The target is the transcription regulator PadR N-terminal domain-containing protein.

Target sequence: MAPTHQPELDEWLEHKVSSWVETYKKAMLTPTVLAIVEAHETLTVQELNSRIEADMGWQLTERGLYRTIKRLEDSEFLSITSEEAPRTGAKRKVISLSPLGSRMLAGVRQNLVQLPS

Starting minibinder: MSRAEITARALEKELKDLEDMADFLPQLGHPHAPESAERLDELFGRAREALERFKRDGSEENYAEAARLQAEMRAILERELDKAEARR

All structures here are computed rather than measured, as is every judgment that a swap strengthens, weakens or preserves binding.

## Design 1: E78D

E78, on the binder's third helix, forms a salt bridge with target R63. Against the target, E78D makes for an essentially unchanged binder in the prediction, so the starting sequence remains the working design. The shorter aspartate only grazes R63, but keeping a negative charge nearby may be enough.

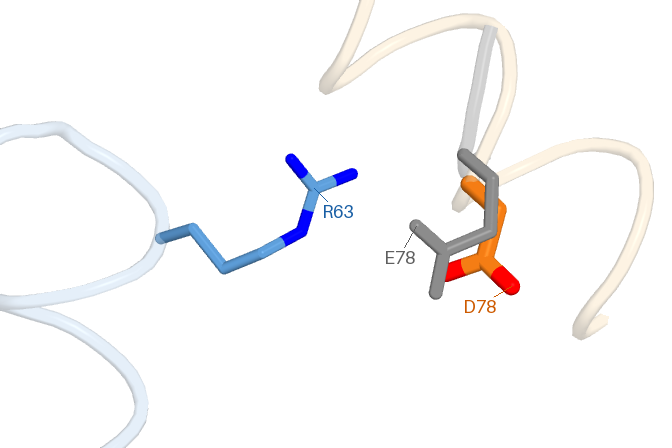
E78D beside target R63, with the old side chain in gray, the new one in orange and the target in blue. Throughout, dashed lines are the polar contacts of just the one model drawn; a bond that most other predictions lack is treated as absent in the text.

## Design 2: E78Y

This swap replaces the same partner of target R63 with an aromatic ring. Taken alone, the E78Y variant is predicted to bind less tightly than the working design. Tyrosine rests against R63, but the salt bridge is gone, which suggests that charge serves better here than bulk.

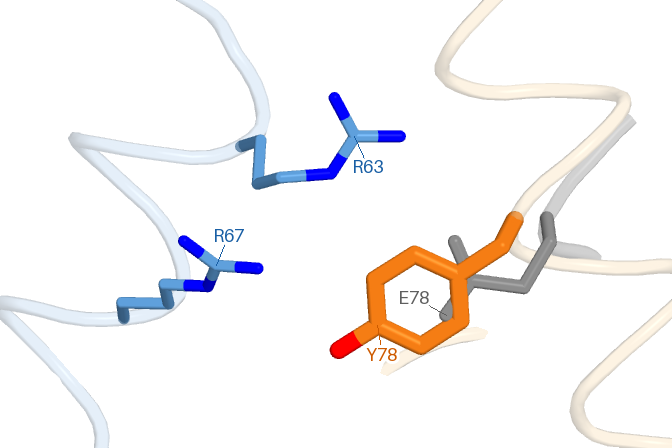
E78Y with target R63 and R67.

## Design 3: L81E

Binder L81, also on helix 3, lies against target E62 and R63. As far as predicted binding goes, L81E is severely detrimental. No reliable model of the complex emerges. The swap probably removes useful nonpolar packing while pushing a negative charge toward E62.

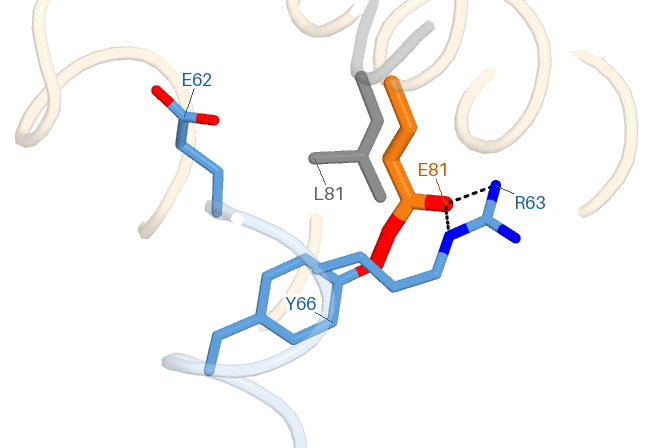
L81E with target E62, R63 and Y66.

## Design 4: R88M

R88, at the binder's tail, hydrogen-bonds to the backbone of target L60 and lies along target E62, forming a salt bridge. R88M makes for a worse predicted binder. Its placement on the target is uncertain, but methionine's side chain can supply neither polar interaction, a plausible cause.

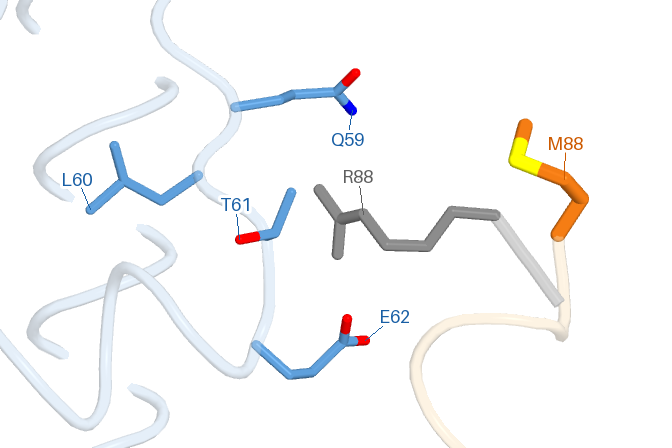
R88M with target Q59, L60, T61 and E62.

## Design 5: D17E

On binder helix 1, D17 makes a backbone hydrogen bond with target Y66 and a salt bridge with target K70. The D17E variant is expected to bind less tightly than the working design. Glutamate loses both interactions and only brushes Y66. Since the charge is unchanged, the extra length is the likely problem.

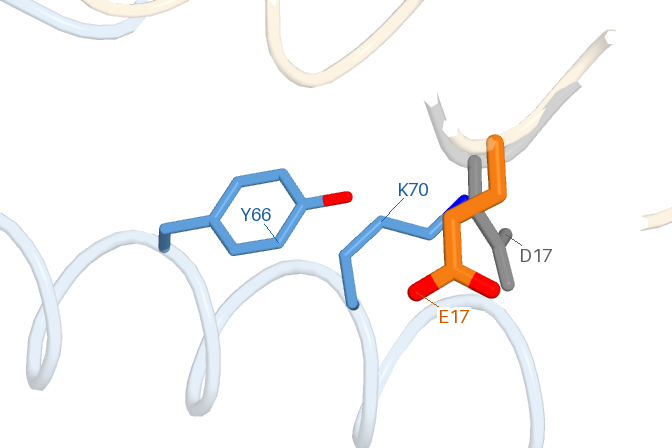
D17E with target Y66 and K70.

## Design 6: E85W

E85, on binder helix 3, nestles against target T61, E62 and R63, hydrogen-bonding to T61 and the R63 backbone and pairing with R63's charge. For modelled binding, E85W is detrimental. Tryptophan keeps only the packing against T61, and its bulk apparently cannot replace the polar network.

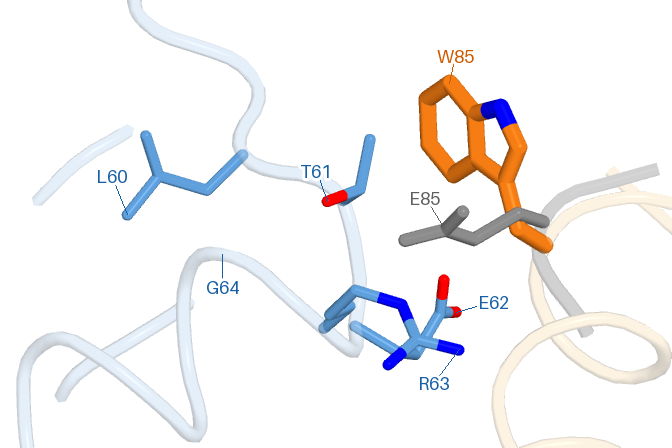
E85W with the target stretch from L60 to G64.

## Design 7: R88E

This swap reverses the charge of binder R88, the partner of target E62 and the L60 backbone. R88E makes for a weaker binder in the calculation. Glutamate still touches E62, but now as a like charge, and the bond to L60 disappears. Together with R88M, this suggests that arginine's positive, hydrogen-donating tip matters.

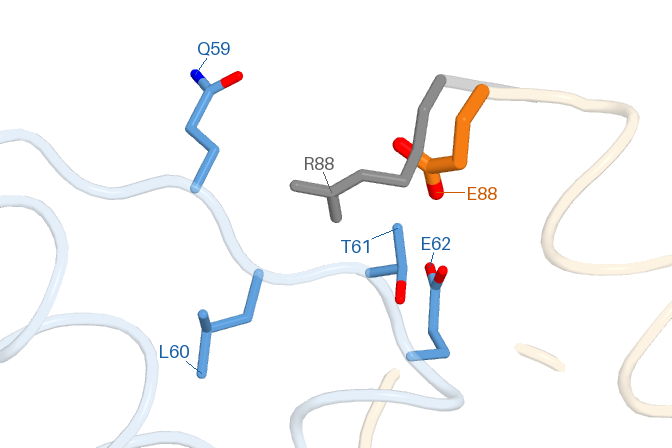
R88E with target Q59, L60, T61 and E62.

## Design 8: Q27E

Q27, on binder helix 1, sits against target R92 and K93 and hydrogen-bonds to the K93 backbone. Taken alone, the Q27E variant is predicted to bind more tightly, and it becomes the working design. Glutamate keeps the packing, although this model lacks the hydrogen bond and the salt bridge from binder D23 to target K91. A negative charge probably suits the target's basic run of K91, R92 and K93, even without forming a salt bridge of its own.

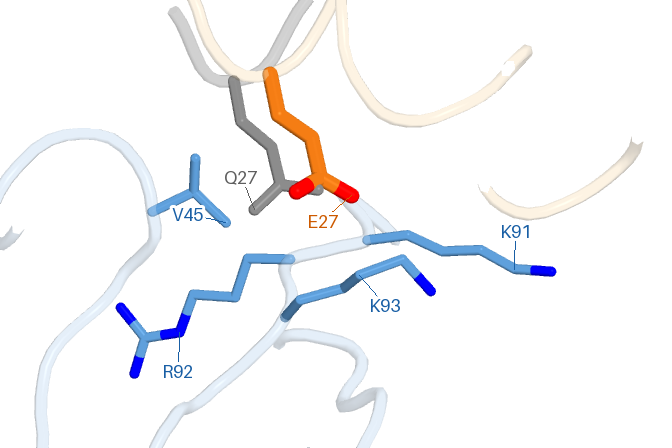
Q27E with target V45, K91, R92 and K93.

## Design 9: M21L

Binder M21, on helix 1, leans on target Y66. As far as computed binding goes, M21L is neutral, and methionine stays. Leucine holds on to Y66 and reaches target R67, while binder L25 and L28 lose touch with target E62 and Q46, respectively. The gains and losses may cancel.

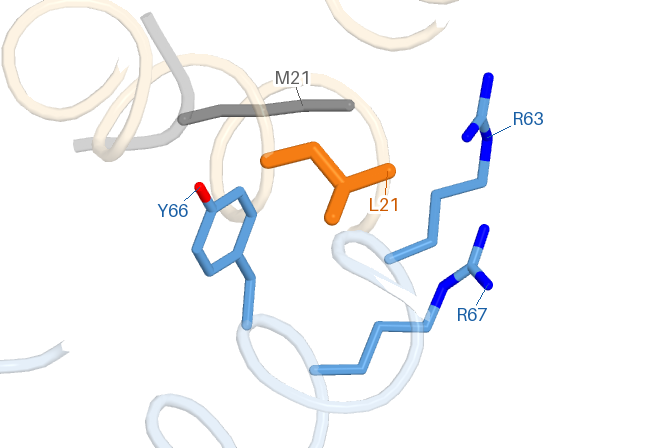
M21L with target R63, Y66 and R67.

## Design 10: M73I

M73, on binder helix 3, has no lasting contact with the target. M73I makes for a binder of about the same predicted strength and is not kept. Isoleucine also stays clear of the target, which probably explains the indifference.

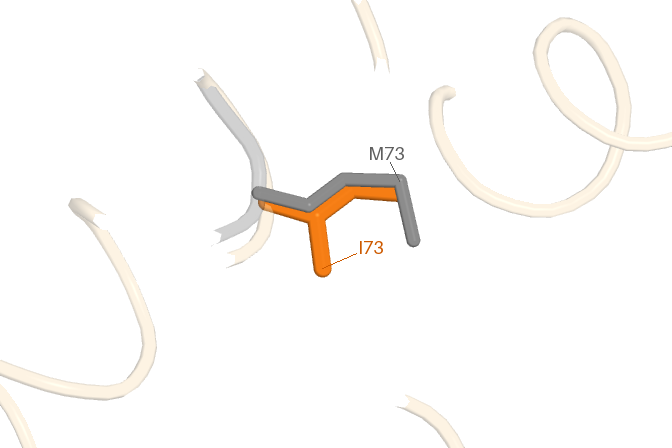
M73I, with no target residue near enough to draw.

## Design 11: P26V

P26 lies within binder helix 1 and does not consistently touch the target. The P26V variant is expected to bind more tightly, so the swap joins Q27E in the working design. Valine makes no regular contact either, but binder D23 regains its salt bridge with target K91. Proline disrupts helical hydrogen bonding, so replacing it may help the helix position its other side chains.

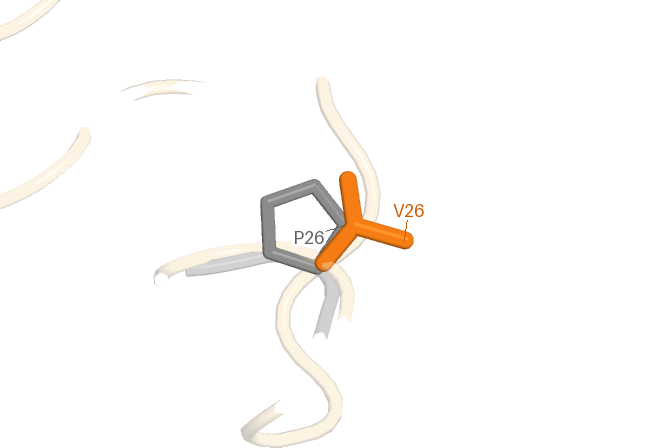
P26V, with no target residue within drawing range.

## Design 12: F24S

F24, on binder helix 1, fits against target V45, Y66, I69 and K93. For predicted binding, F24S is strongly detrimental. The complex cannot be modelled with confidence. Small, polar serine presumably leaves this largely hydrophobic patch uncovered.

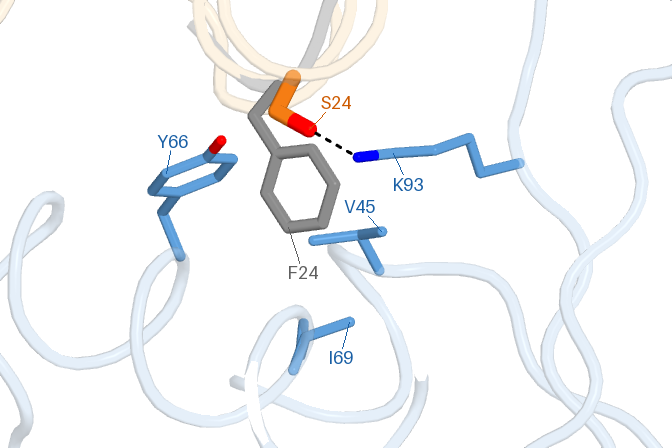
F24S with target V45, Y66, I69 and K93.

## Design 13: D20G

D20, on binder helix 1, forms salt bridges with target K70 and K93, close to the target's acidic E73. D20G makes for a far worse predicted binder. Glycine barely reaches target Y66 and K93, and both bridges vanish. Their loss is the likely cause, perhaps compounded by glycine loosening the helix.

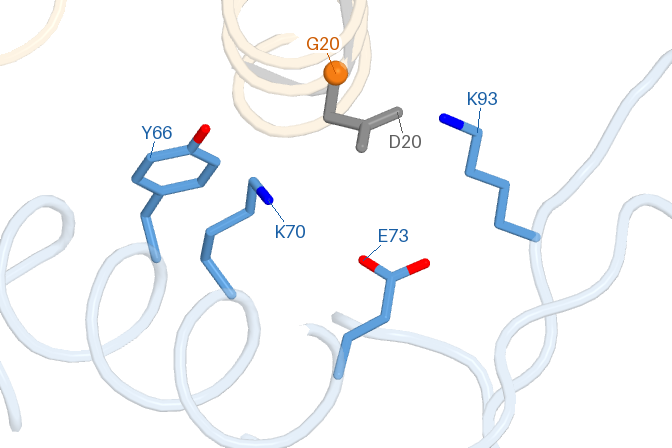
D20G with target Y66, K70, E73 and K93.

## Design 14: E27W

In the working design's current model, binder E27 touches target R92 and K93 and hydrogen-bonds to the K93 backbone. The E27W variant is predicted to bind much less tightly. There is no trustworthy arrangement to inspect, but a large, uncharged ring may fit poorly where the slimmer, polar glutamine and glutamate are accepted.

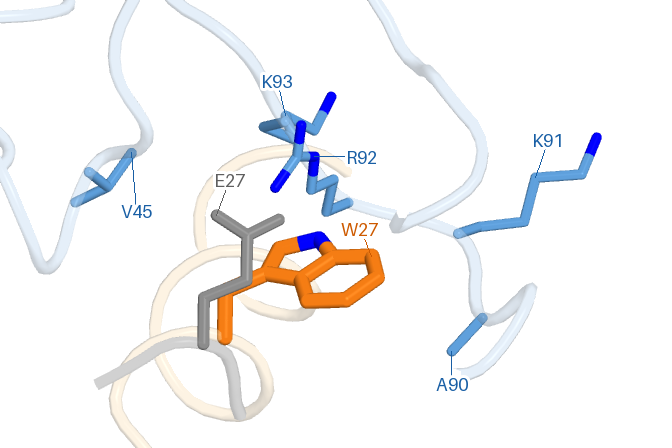
E27W with target V45 and the stretch from A90 to K93.

## Design 15: D20N

This swap keeps the shape of binder D20 but removes the charge that pairs with target K70 and K93. As far as modelled binding goes, D20N is highly detrimental. Asparagine offers a hydrogen bond to K93 in place of the salt bridges. Read alongside D20G, this points to charge as the key property.

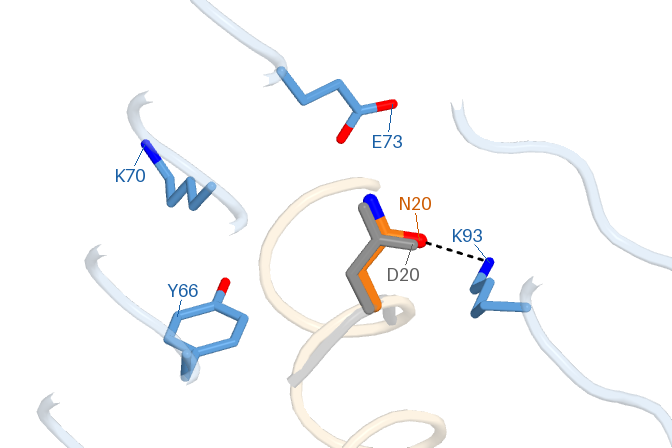
D20N with target Y66, K70, E73 and K93.

## Design 16: F24M

Here a flexible chain replaces the ring of binder F24, which covers target V45, Y66, I69 and K93. F24M makes for a better predicted binder and enters the working design. Methionine touches just Y66 and I69, while binder D17 now settles against target K70. The contacts alone do not explain the gain. Unlike serine, methionine is hydrophobic, and it may adapt to the surface more easily than phenylalanine.

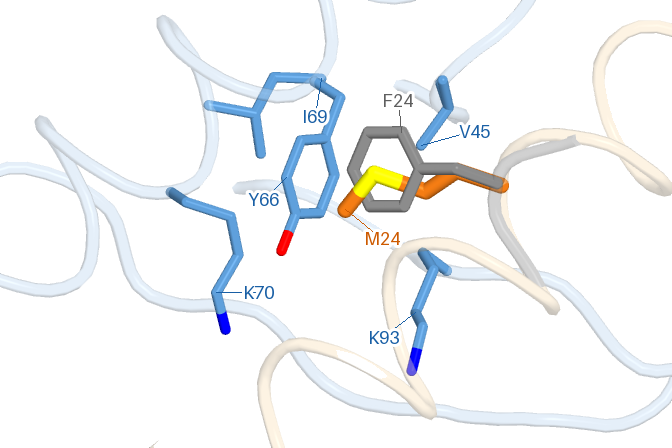
F24M with target V45, Y66, I69, K70 and K93.

## Design 17: M21I

Binder M21 still rests on target Y66. The M21I variant is expected to bind less tightly than the working design and is set aside. Isoleucine keeps that contact, but binder D17 loses its backbone hydrogen bond with Y66. Since leucine is tolerated, isoleucine's branching next to the backbone may be what disturbs the fit.

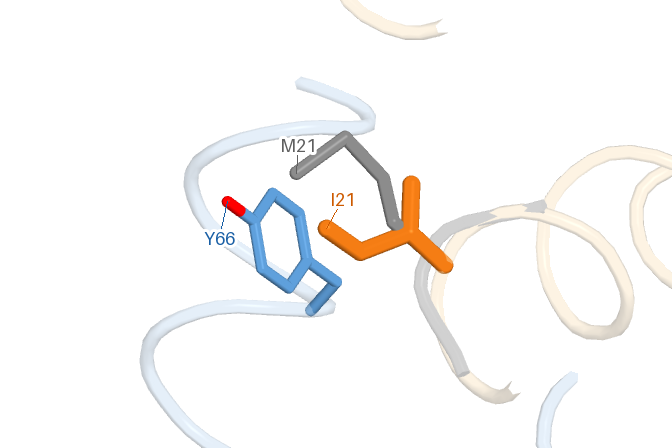
M21I with target Y66.

## What the predictions favor

The best design overall is F24M+P26V+Q27E, predicted to bind far better than the starting minibinder.

Final sequence: MSRAEITARALEKELKDLEDMADMLVELGHPHAPESAERLDELFGRAREALERFKRDGSEENYAEAARLQAEMRAILERELDKAEARR

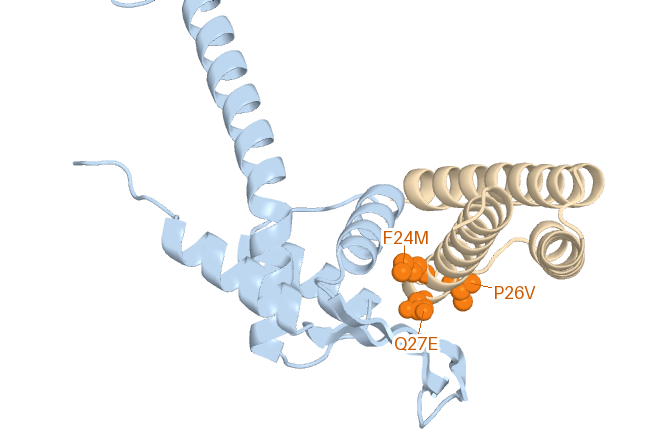
The final complex, with the target in pale blue, the binder in pale orange and the side chains of F24M+P26V+Q27E as orange spheres.

On binder helix 1, the predictions favor acids facing the target's basic residues: a short aspartate at 17 for K70, an aspartate at 20 for K70 and K93, and a glutamate at 27 beside R92 and K93. Around target Y66 and I69 they favor adaptable hydrophobic side chains, with methionine at binder position 24 and methionine or leucine at 21. Valine is preferred to proline at 26, although it makes no steady contact.

On binder helix 3 and the tail, they favor acids at 78 and 85 for target R63, leucine at 81 for packing, and arginine at 88 for target E62.

The changes to avoid in the binder, by the same predictions, are removing the charge at 20, 78, 85 or 88, putting polar side chains at 24 or 81, placing tryptophan at 27 or 85, lengthening the acid at 17, and branching next to the backbone at 21.